# Shaping an antibody Fv against a Roadblock/LAMTOR2 domain

The starting design is an antibody Fv modelled against helices and neighbouring loops of a Roadblock/LAMTOR2 domain-containing protein from unclassified Nitrososphaerota. All structures and changes in binding here are computed, not measured.

Target: MGLSLINQMAQEYTLELDSLCNTVLNVNENIQAVSVINKQGRAVHKIARTGTGLPMQEQENEMLLMQAAITISMGRDFDEPLGEIGYVHVERKNLSLFSFPIGDYIVLVTSKAAIGSISLARKVATAVRRYKILP

Starting design: VH: QVQLVQSGAEVKKPGASVKVSCKASGYTFTDSFINWVRQAPGQGLEWMGEIKPEDGFTYYDEKFQGRVTMTRDTSISTAYMELSRLRSDDTAVYYCARRNALSPLLFPYWGQGTTVTVSS VL: DIQMTQSPSFLSASVGDRVTITCRASQSVRNYLAWYQQKPEKAPKRLIYKASNLQSGVPSRFSGSGSGTEFTLTISSLQPEDFATYYCQQYGGLPYTFGQGTKLEIK

Binder residues carry H: (heavy) or L: (light), and target residues have no prefix. Numbering is sequential along each chain.

The heavy chain meets a basic patch: H:Glu50 pairs with Arg130, H:Asp55 with Arg129, and H:Asp31 and H:Glu54 with Lys132. The light chain rests L:Tyr32 against Asp18, Ser19 and Asn22.

## H:Asn30 and H:Gln55

With asparagine in place of H:Thr30 and glutamine in place of H:Asp55, the variant is predicted to bind more weakly than the start. No reliable structure emerges, but neutral glutamine cannot keep the salt bridge to Arg129, a plausible cost.

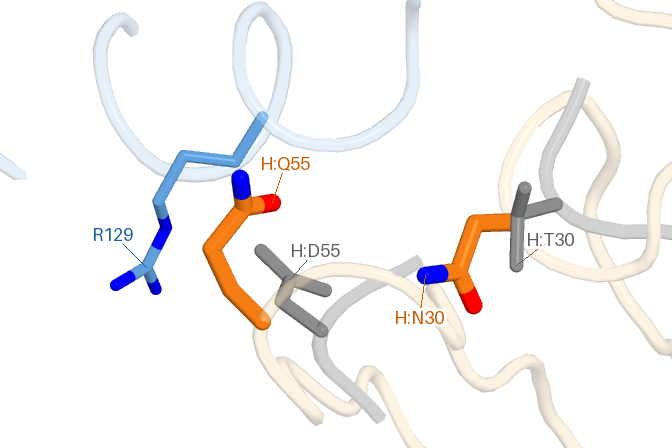
H:Asn30 and H:Gln55 with Arg129, showing old side chains in gray, new ones in orange and target residues in blue. In every panel, a dashed line is a polar contact in that particular model; only those that persist from model to model count as bonds in the text.

## H:Val50 and L:Phe94

With valine in place of H:Glu50 and phenylalanine in place of L:Leu94, predicted binding is greatly diminished. Both original residues touch Arg130. The new arrangement is uncertain, though removing that arginine's charge partner may hurt.

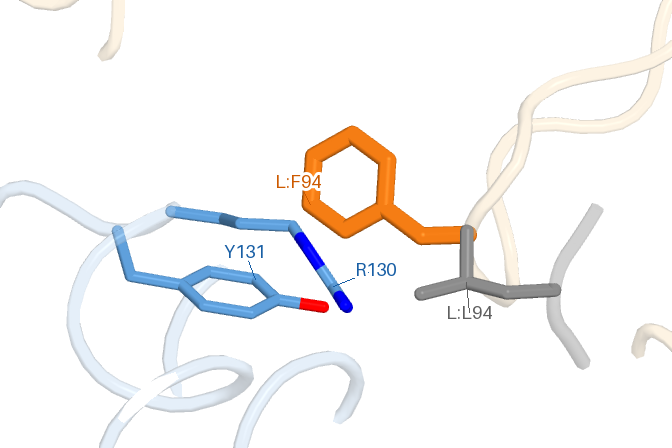
Phenylalanine in place of L:Leu94, with Arg130 and Tyr131.

## H:Tyr102 and L:Met94

For tyrosine in place of H:Leu102 and methionine in place of L:Leu94, the predicted verdict is a gain. Where leucine met Leu134, H:Tyr102 lies against Tyr13 and Lys132, and its backbone hydrogen-bonds to that of Glu16. Flexible L:Met94 keeps Arg130 and reaches Thr23. Either longer side chain may help, and this becomes the running best.

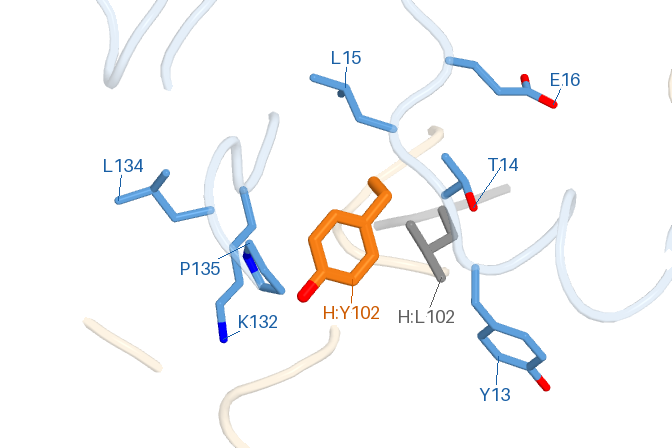
Tyrosine in place of H:Leu102, with Tyr13, Glu16, Lys132 and Leu134.

## H:Met102 and L:Ser92

Given methionine in place of H:Tyr102 and serine in place of L:Gly92, the design is expected to bind less strongly. H:Met102 keeps Tyr13 and finds Leu134 but loses Lys132 and Glu16. That may outweigh the serine's side-chain hydrogen bonds to Asn22 and Asn26, which glycine's backbone already engaged.

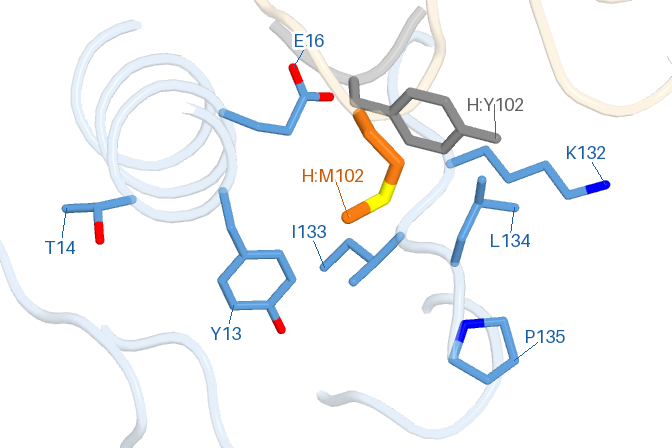
Methionine in place of H:Tyr102, with Tyr13, Glu16, Lys132 and Leu134.

## H:Pro31 and L:Arg49

The variant with proline in place of H:Asp31 and arginine in place of L:Tyr49 is predicted to bind far worse. It cannot be placed reliably. Proline forfeits the Lys132 salt bridge and may distort the loop, while L:Tyr49 had no steady contact to lose.

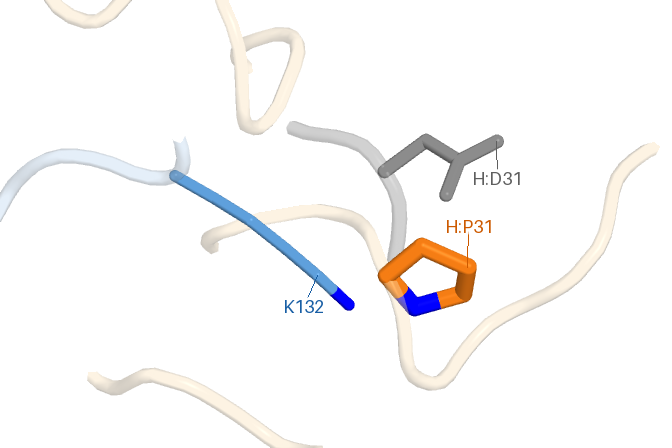
Proline in place of H:Asp31, with Lys132.

## H:Val33, L:Asp32 and L:Tyr92

Valine in place of H:Phe33, aspartate in place of L:Tyr32 and tyrosine in place of L:Gly92 are together expected to weaken binding. The geometry is unresolved. Glycine's backbone bonded to Asn22 and Asn26, so a bulky ring might obstruct that close approach.

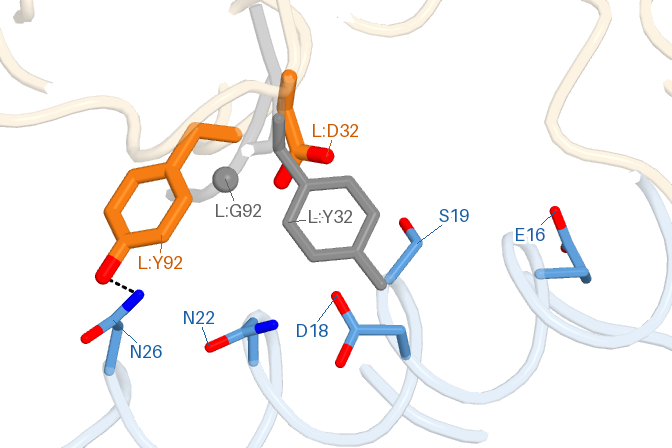
The L:Tyr92 and L:Asp32 replacements, with Asp18, Ser19, Asn22 and Asn26.

## H:Asn59 and L:Ala32

With asparagine in place of H:Tyr59 and alanine in place of L:Tyr32, modelled binding is diminished. H:Tyr59 covered Thr126 and Arg130, and L:Tyr32 covered Asp18, Ser19 and Asn22. Smaller residues probably sacrifice packing, although no dependable structure confirms it.

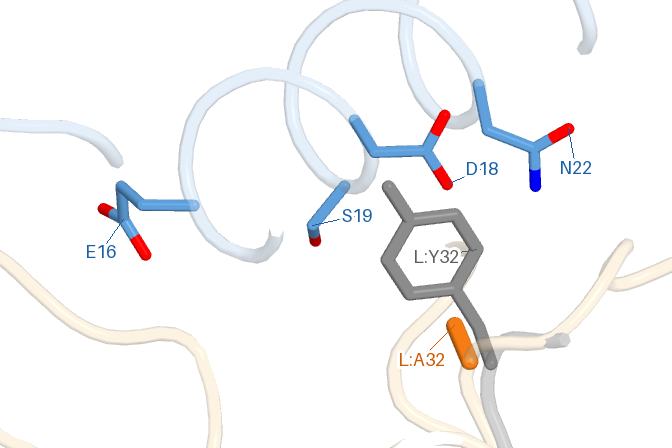
Alanine in place of L:Tyr32, with Asp18, Ser19 and Asn22.

## L:Asp32

For aspartate in place of L:Tyr32 alone, the computed verdict is a gain. Aspartate hydrogen-bonds to Ser19 and Asn22, while L:Val29 and L:Arg30 gain contacts with Asn22. This polar fit seems to offset the like charge of nearby Asp18 and H:Tyr102's loss of Tyr13 and Glu16. The replacement is kept.

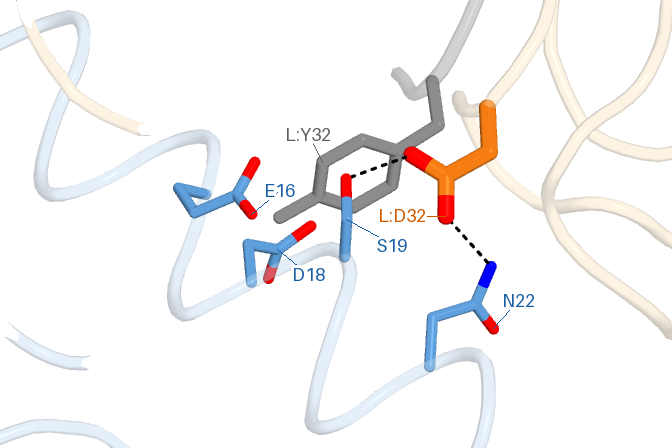
Aspartate in place of L:Tyr32, with Asp18, Ser19 and Asn22.

## H:Thr33 and L:Asn32

Given threonine in place of H:Phe33 and asparagine in place of L:Asp32, the design is expected to bind far less strongly. The ring against Arg130 and Tyr131 disappears, as does the carboxylate bonded to Ser19 and Asn22. Without a trustworthy model, the cause stays open.

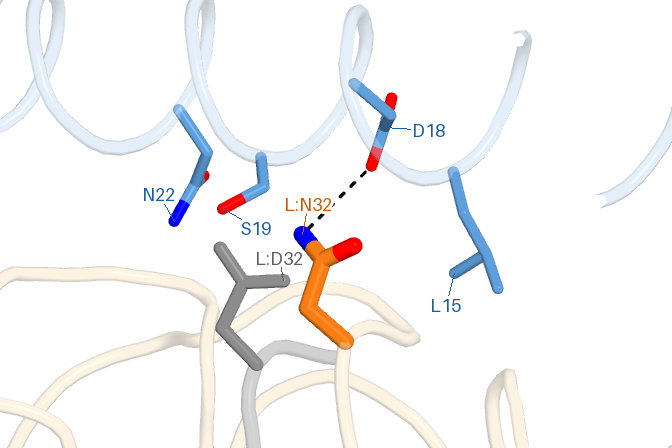
Asparagine in place of L:Asp32, with Asp18, Ser19 and Asn22.

## H:Gln55, L:His49 and L:Lys53

The variant with glutamine in place of H:Asp55, histidine in place of L:Tyr49 and lysine in place of L:Asn53 is predicted to bind far worse. Its placement is unclear. The Arg129 salt bridge is again removed, and L:Tyr49's hydrogen bond to Glu12 is at risk; L:Asn53 only grazed Gln11.

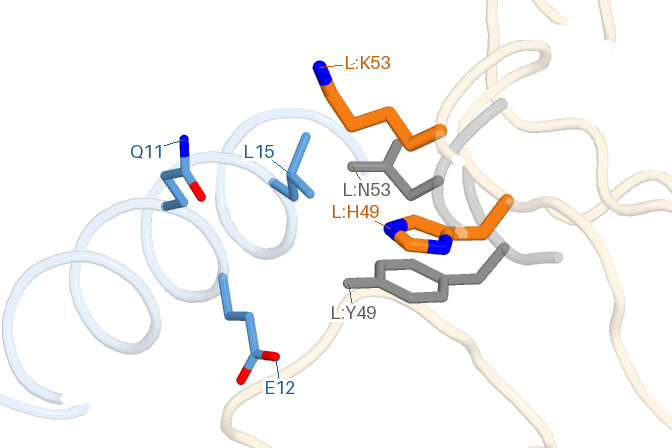
The L:His49 and L:Lys53 replacements, with Gln11, Glu12 and Leu15.

## H:Val33 and L:Asp95

Valine in place of H:Phe33 and aspartate in place of L:Pro95 are together predicted to give stronger binding than the running best. Their own contacts do not explain it: valine only brushes Arg130, and aspartate has no steady target partner. The loops may resettle, since H:Ala101 gains a backbone hydrogen bond with Lys132. Both replacements carry forward.

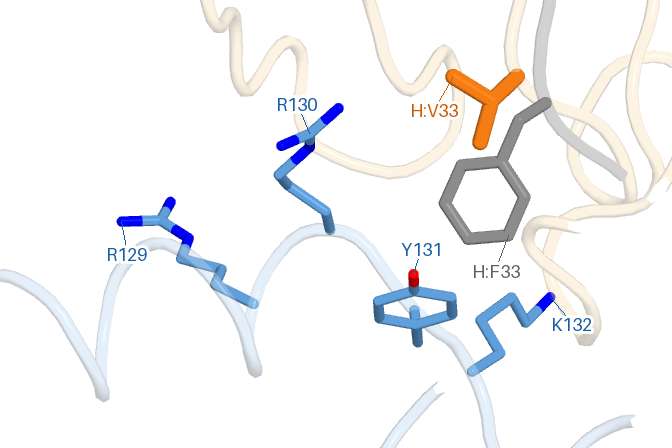
Valine in place of H:Phe33, with Arg130, Tyr131 and Lys132.

## H:Asp57, L:His50 and L:Phe96

With aspartate in place of H:Phe57, histidine in place of L:Lys50 and phenylalanine in place of L:Tyr96, predicted binding is diminished. H:Asp57 gains a salt bridge to Arg129 but surrenders packing across Thr126, Arg129 and Arg130. L:His50 loses the bonds to Asp18 and Ser19, and L:Phe96 cannot hydrogen-bond to Arg130. The new charge pair apparently fails to compensate.

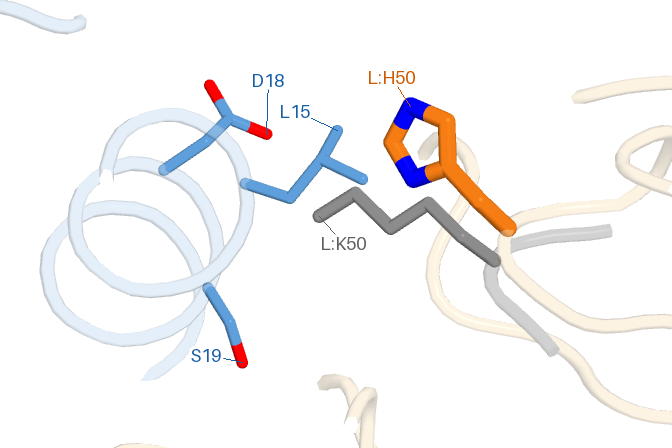
Histidine in place of L:Lys50, with Leu15, Asp18 and Ser19.

## H:Phe102 and L:Leu94

For phenylalanine in place of H:Tyr102 and leucine in place of L:Met94, the predicted verdict is neutral. The ring still meets Lys132 and Leu134, and leucine still covers Val27 and Ala127, suggesting that similar shapes suffice. Neither is kept.

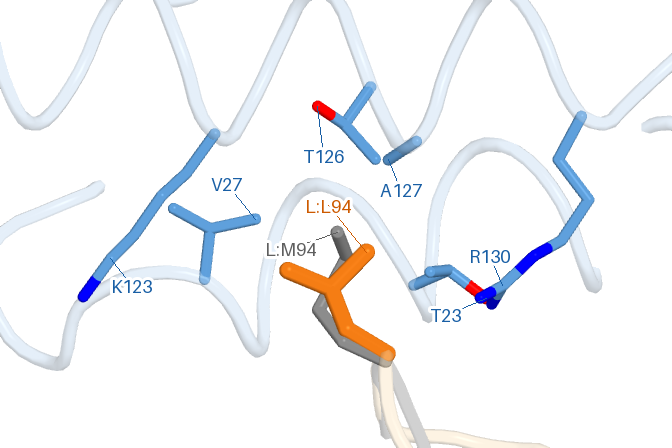
Leucine in place of L:Met94, with Val27, Lys123, Ala127 and Arg130.

## H:Ser100, H:Gly106 and L:Thr53

Given serine in place of H:Asn100, glycine in place of H:Leu106 and threonine in place of L:Asn53, the design is expected to bind more strongly. Unlike asparagine, H:Ser100 hydrogen-bonds to Glu12's backbone. H:Arg98 gains a salt bridge with Glu12, and H:Asp31 and H:Tyr102 settle against Tyr13. The glycine and threonine lack steady target contacts but may help indirectly. All three join the running best.

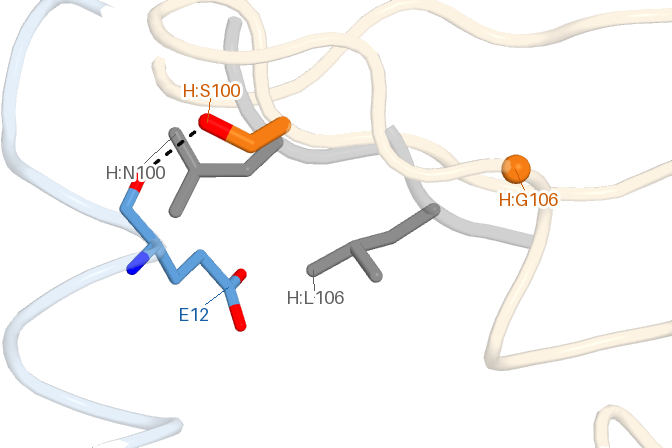
The H:Ser100 and H:Gly106 replacements with Glu12, the old binder overlaid on the new pose.

## L:Phe49

The variant with phenylalanine in place of L:Tyr49 is predicted to bind about equally. The ring stays against Gln8 while hydrogen bonds to Gln8 and Gln11 vanish, so the hydroxyl seems to add little. Tyrosine stays.

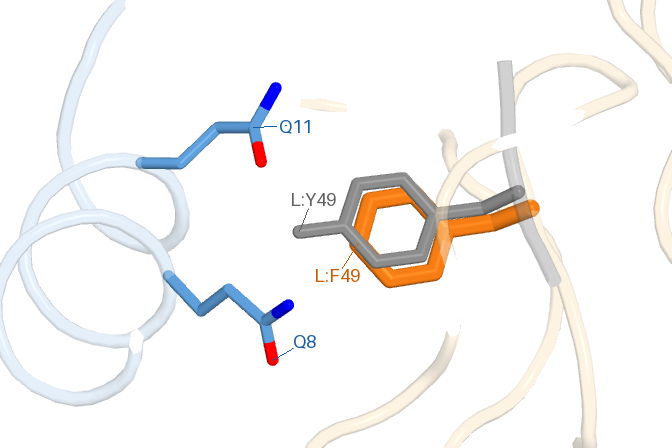
Phenylalanine in place of L:Tyr49, with Gln8 and Gln11.

## H:Phe59, H:Tyr99 and L:Phe96

Phenylalanine in place of both H:Tyr59 and L:Tyr96, with tyrosine in place of H:Arg99, is expected to leave binding on par with the running best. H:Tyr99 removes a like charge beside Arg130 and hydrogen-bonds to it. This may balance H:Phe59's lost packing and L:Phe96's lost hydrogen bond at that arginine. None is adopted.

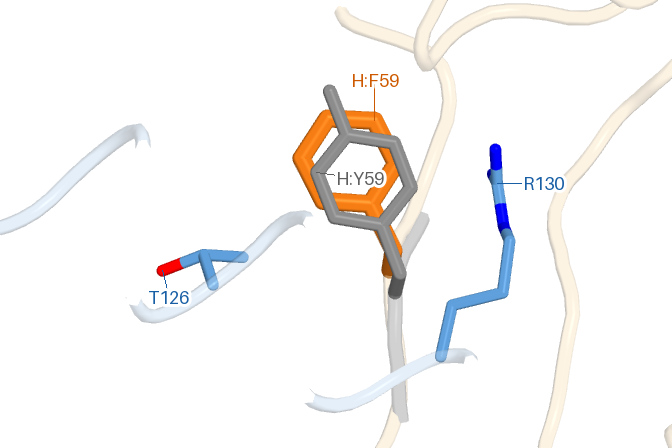
Phenylalanine in place of H:Tyr59, with Thr126 and Arg130.

## L:Leu29 and L:Tyr32

With leucine in place of L:Val29 and tyrosine in place of L:Asp32, modelled binding is preserved. Tyrosine again spans Asp18, Ser19 and Asn22, while L:Leu29 loses the backbone bond to Asn22. Aspartate's earlier advantage may therefore depend on its surroundings. The running best stands.

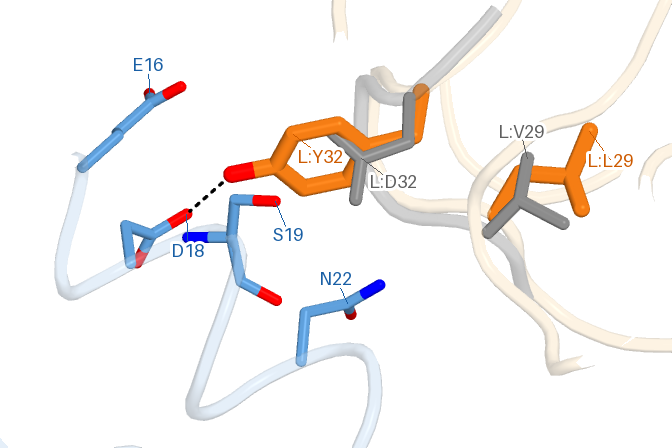
The L:Tyr32 and L:Leu29 replacements, with Asp18, Ser19 and Asn22.

## What the predictions favor

The overall best carries H:Val33, H:Ser100, H:Tyr102, H:Gly106, L:Asp32, L:Thr53, L:Met94 and L:Asp95. It is predicted to bind far better than the start, with moderate confidence in its interface.

Final design: VH: QVQLVQSGAEVKKPGASVKVSCKASGYTFTDSVINWVRQAPGQGLEWMGEIKPEDGFTYYDEKFQGRVTMTRDTSISTAYMELSRLRSDDTAVYYCARRSAYSPLGFPYWGQGTTVTVSS VL: DIQMTQSPSFLSASVGDRVTITCRASQSVRNDLAWYQQKPEKAPKRLIYKASTLQSGVPSRFSGSGSGTEFTLTISSLQPEDFATYYCQQYGGMDYTFGQGTKLEIK

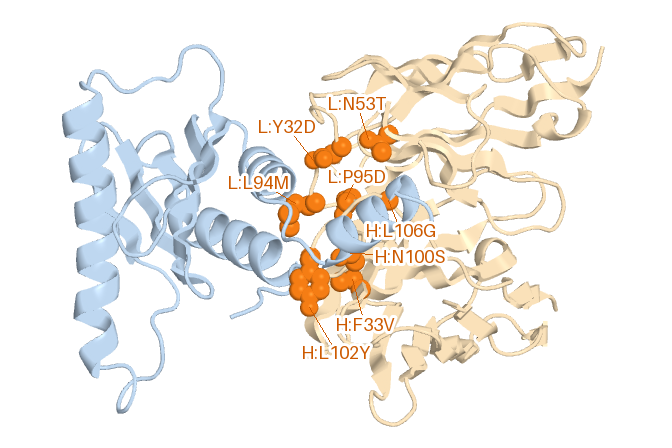
The final complex, with the target pale blue, the binder pale orange and side chains that differ from the start as orange spheres.

The predictions favor acids at H:31, H:50 and H:55, facing Lys132, Arg130 and Arg129, with aromatic packing from H:57 and H:59. They also favor an aromatic ring at H:102 against Lys132 and Leu134, and methionine or leucine at L:94 over Val27 and Ala127.

Along the polar surface, the best model engages Glu12 through H:Arg98 and a small, polar H:Ser100. It reaches Ser19 and Asn22 through aspartate at L:32, where tyrosine can also serve, and retains L:Lys50 and L:Gly92.

The changes to avoid are neutralizing the acids at the basic patch, removing the rings at H:57, H:59 or H:102, and enlarging L:Gly92. Each warning comes from combined replacements, so the cost of any single one remains an inference.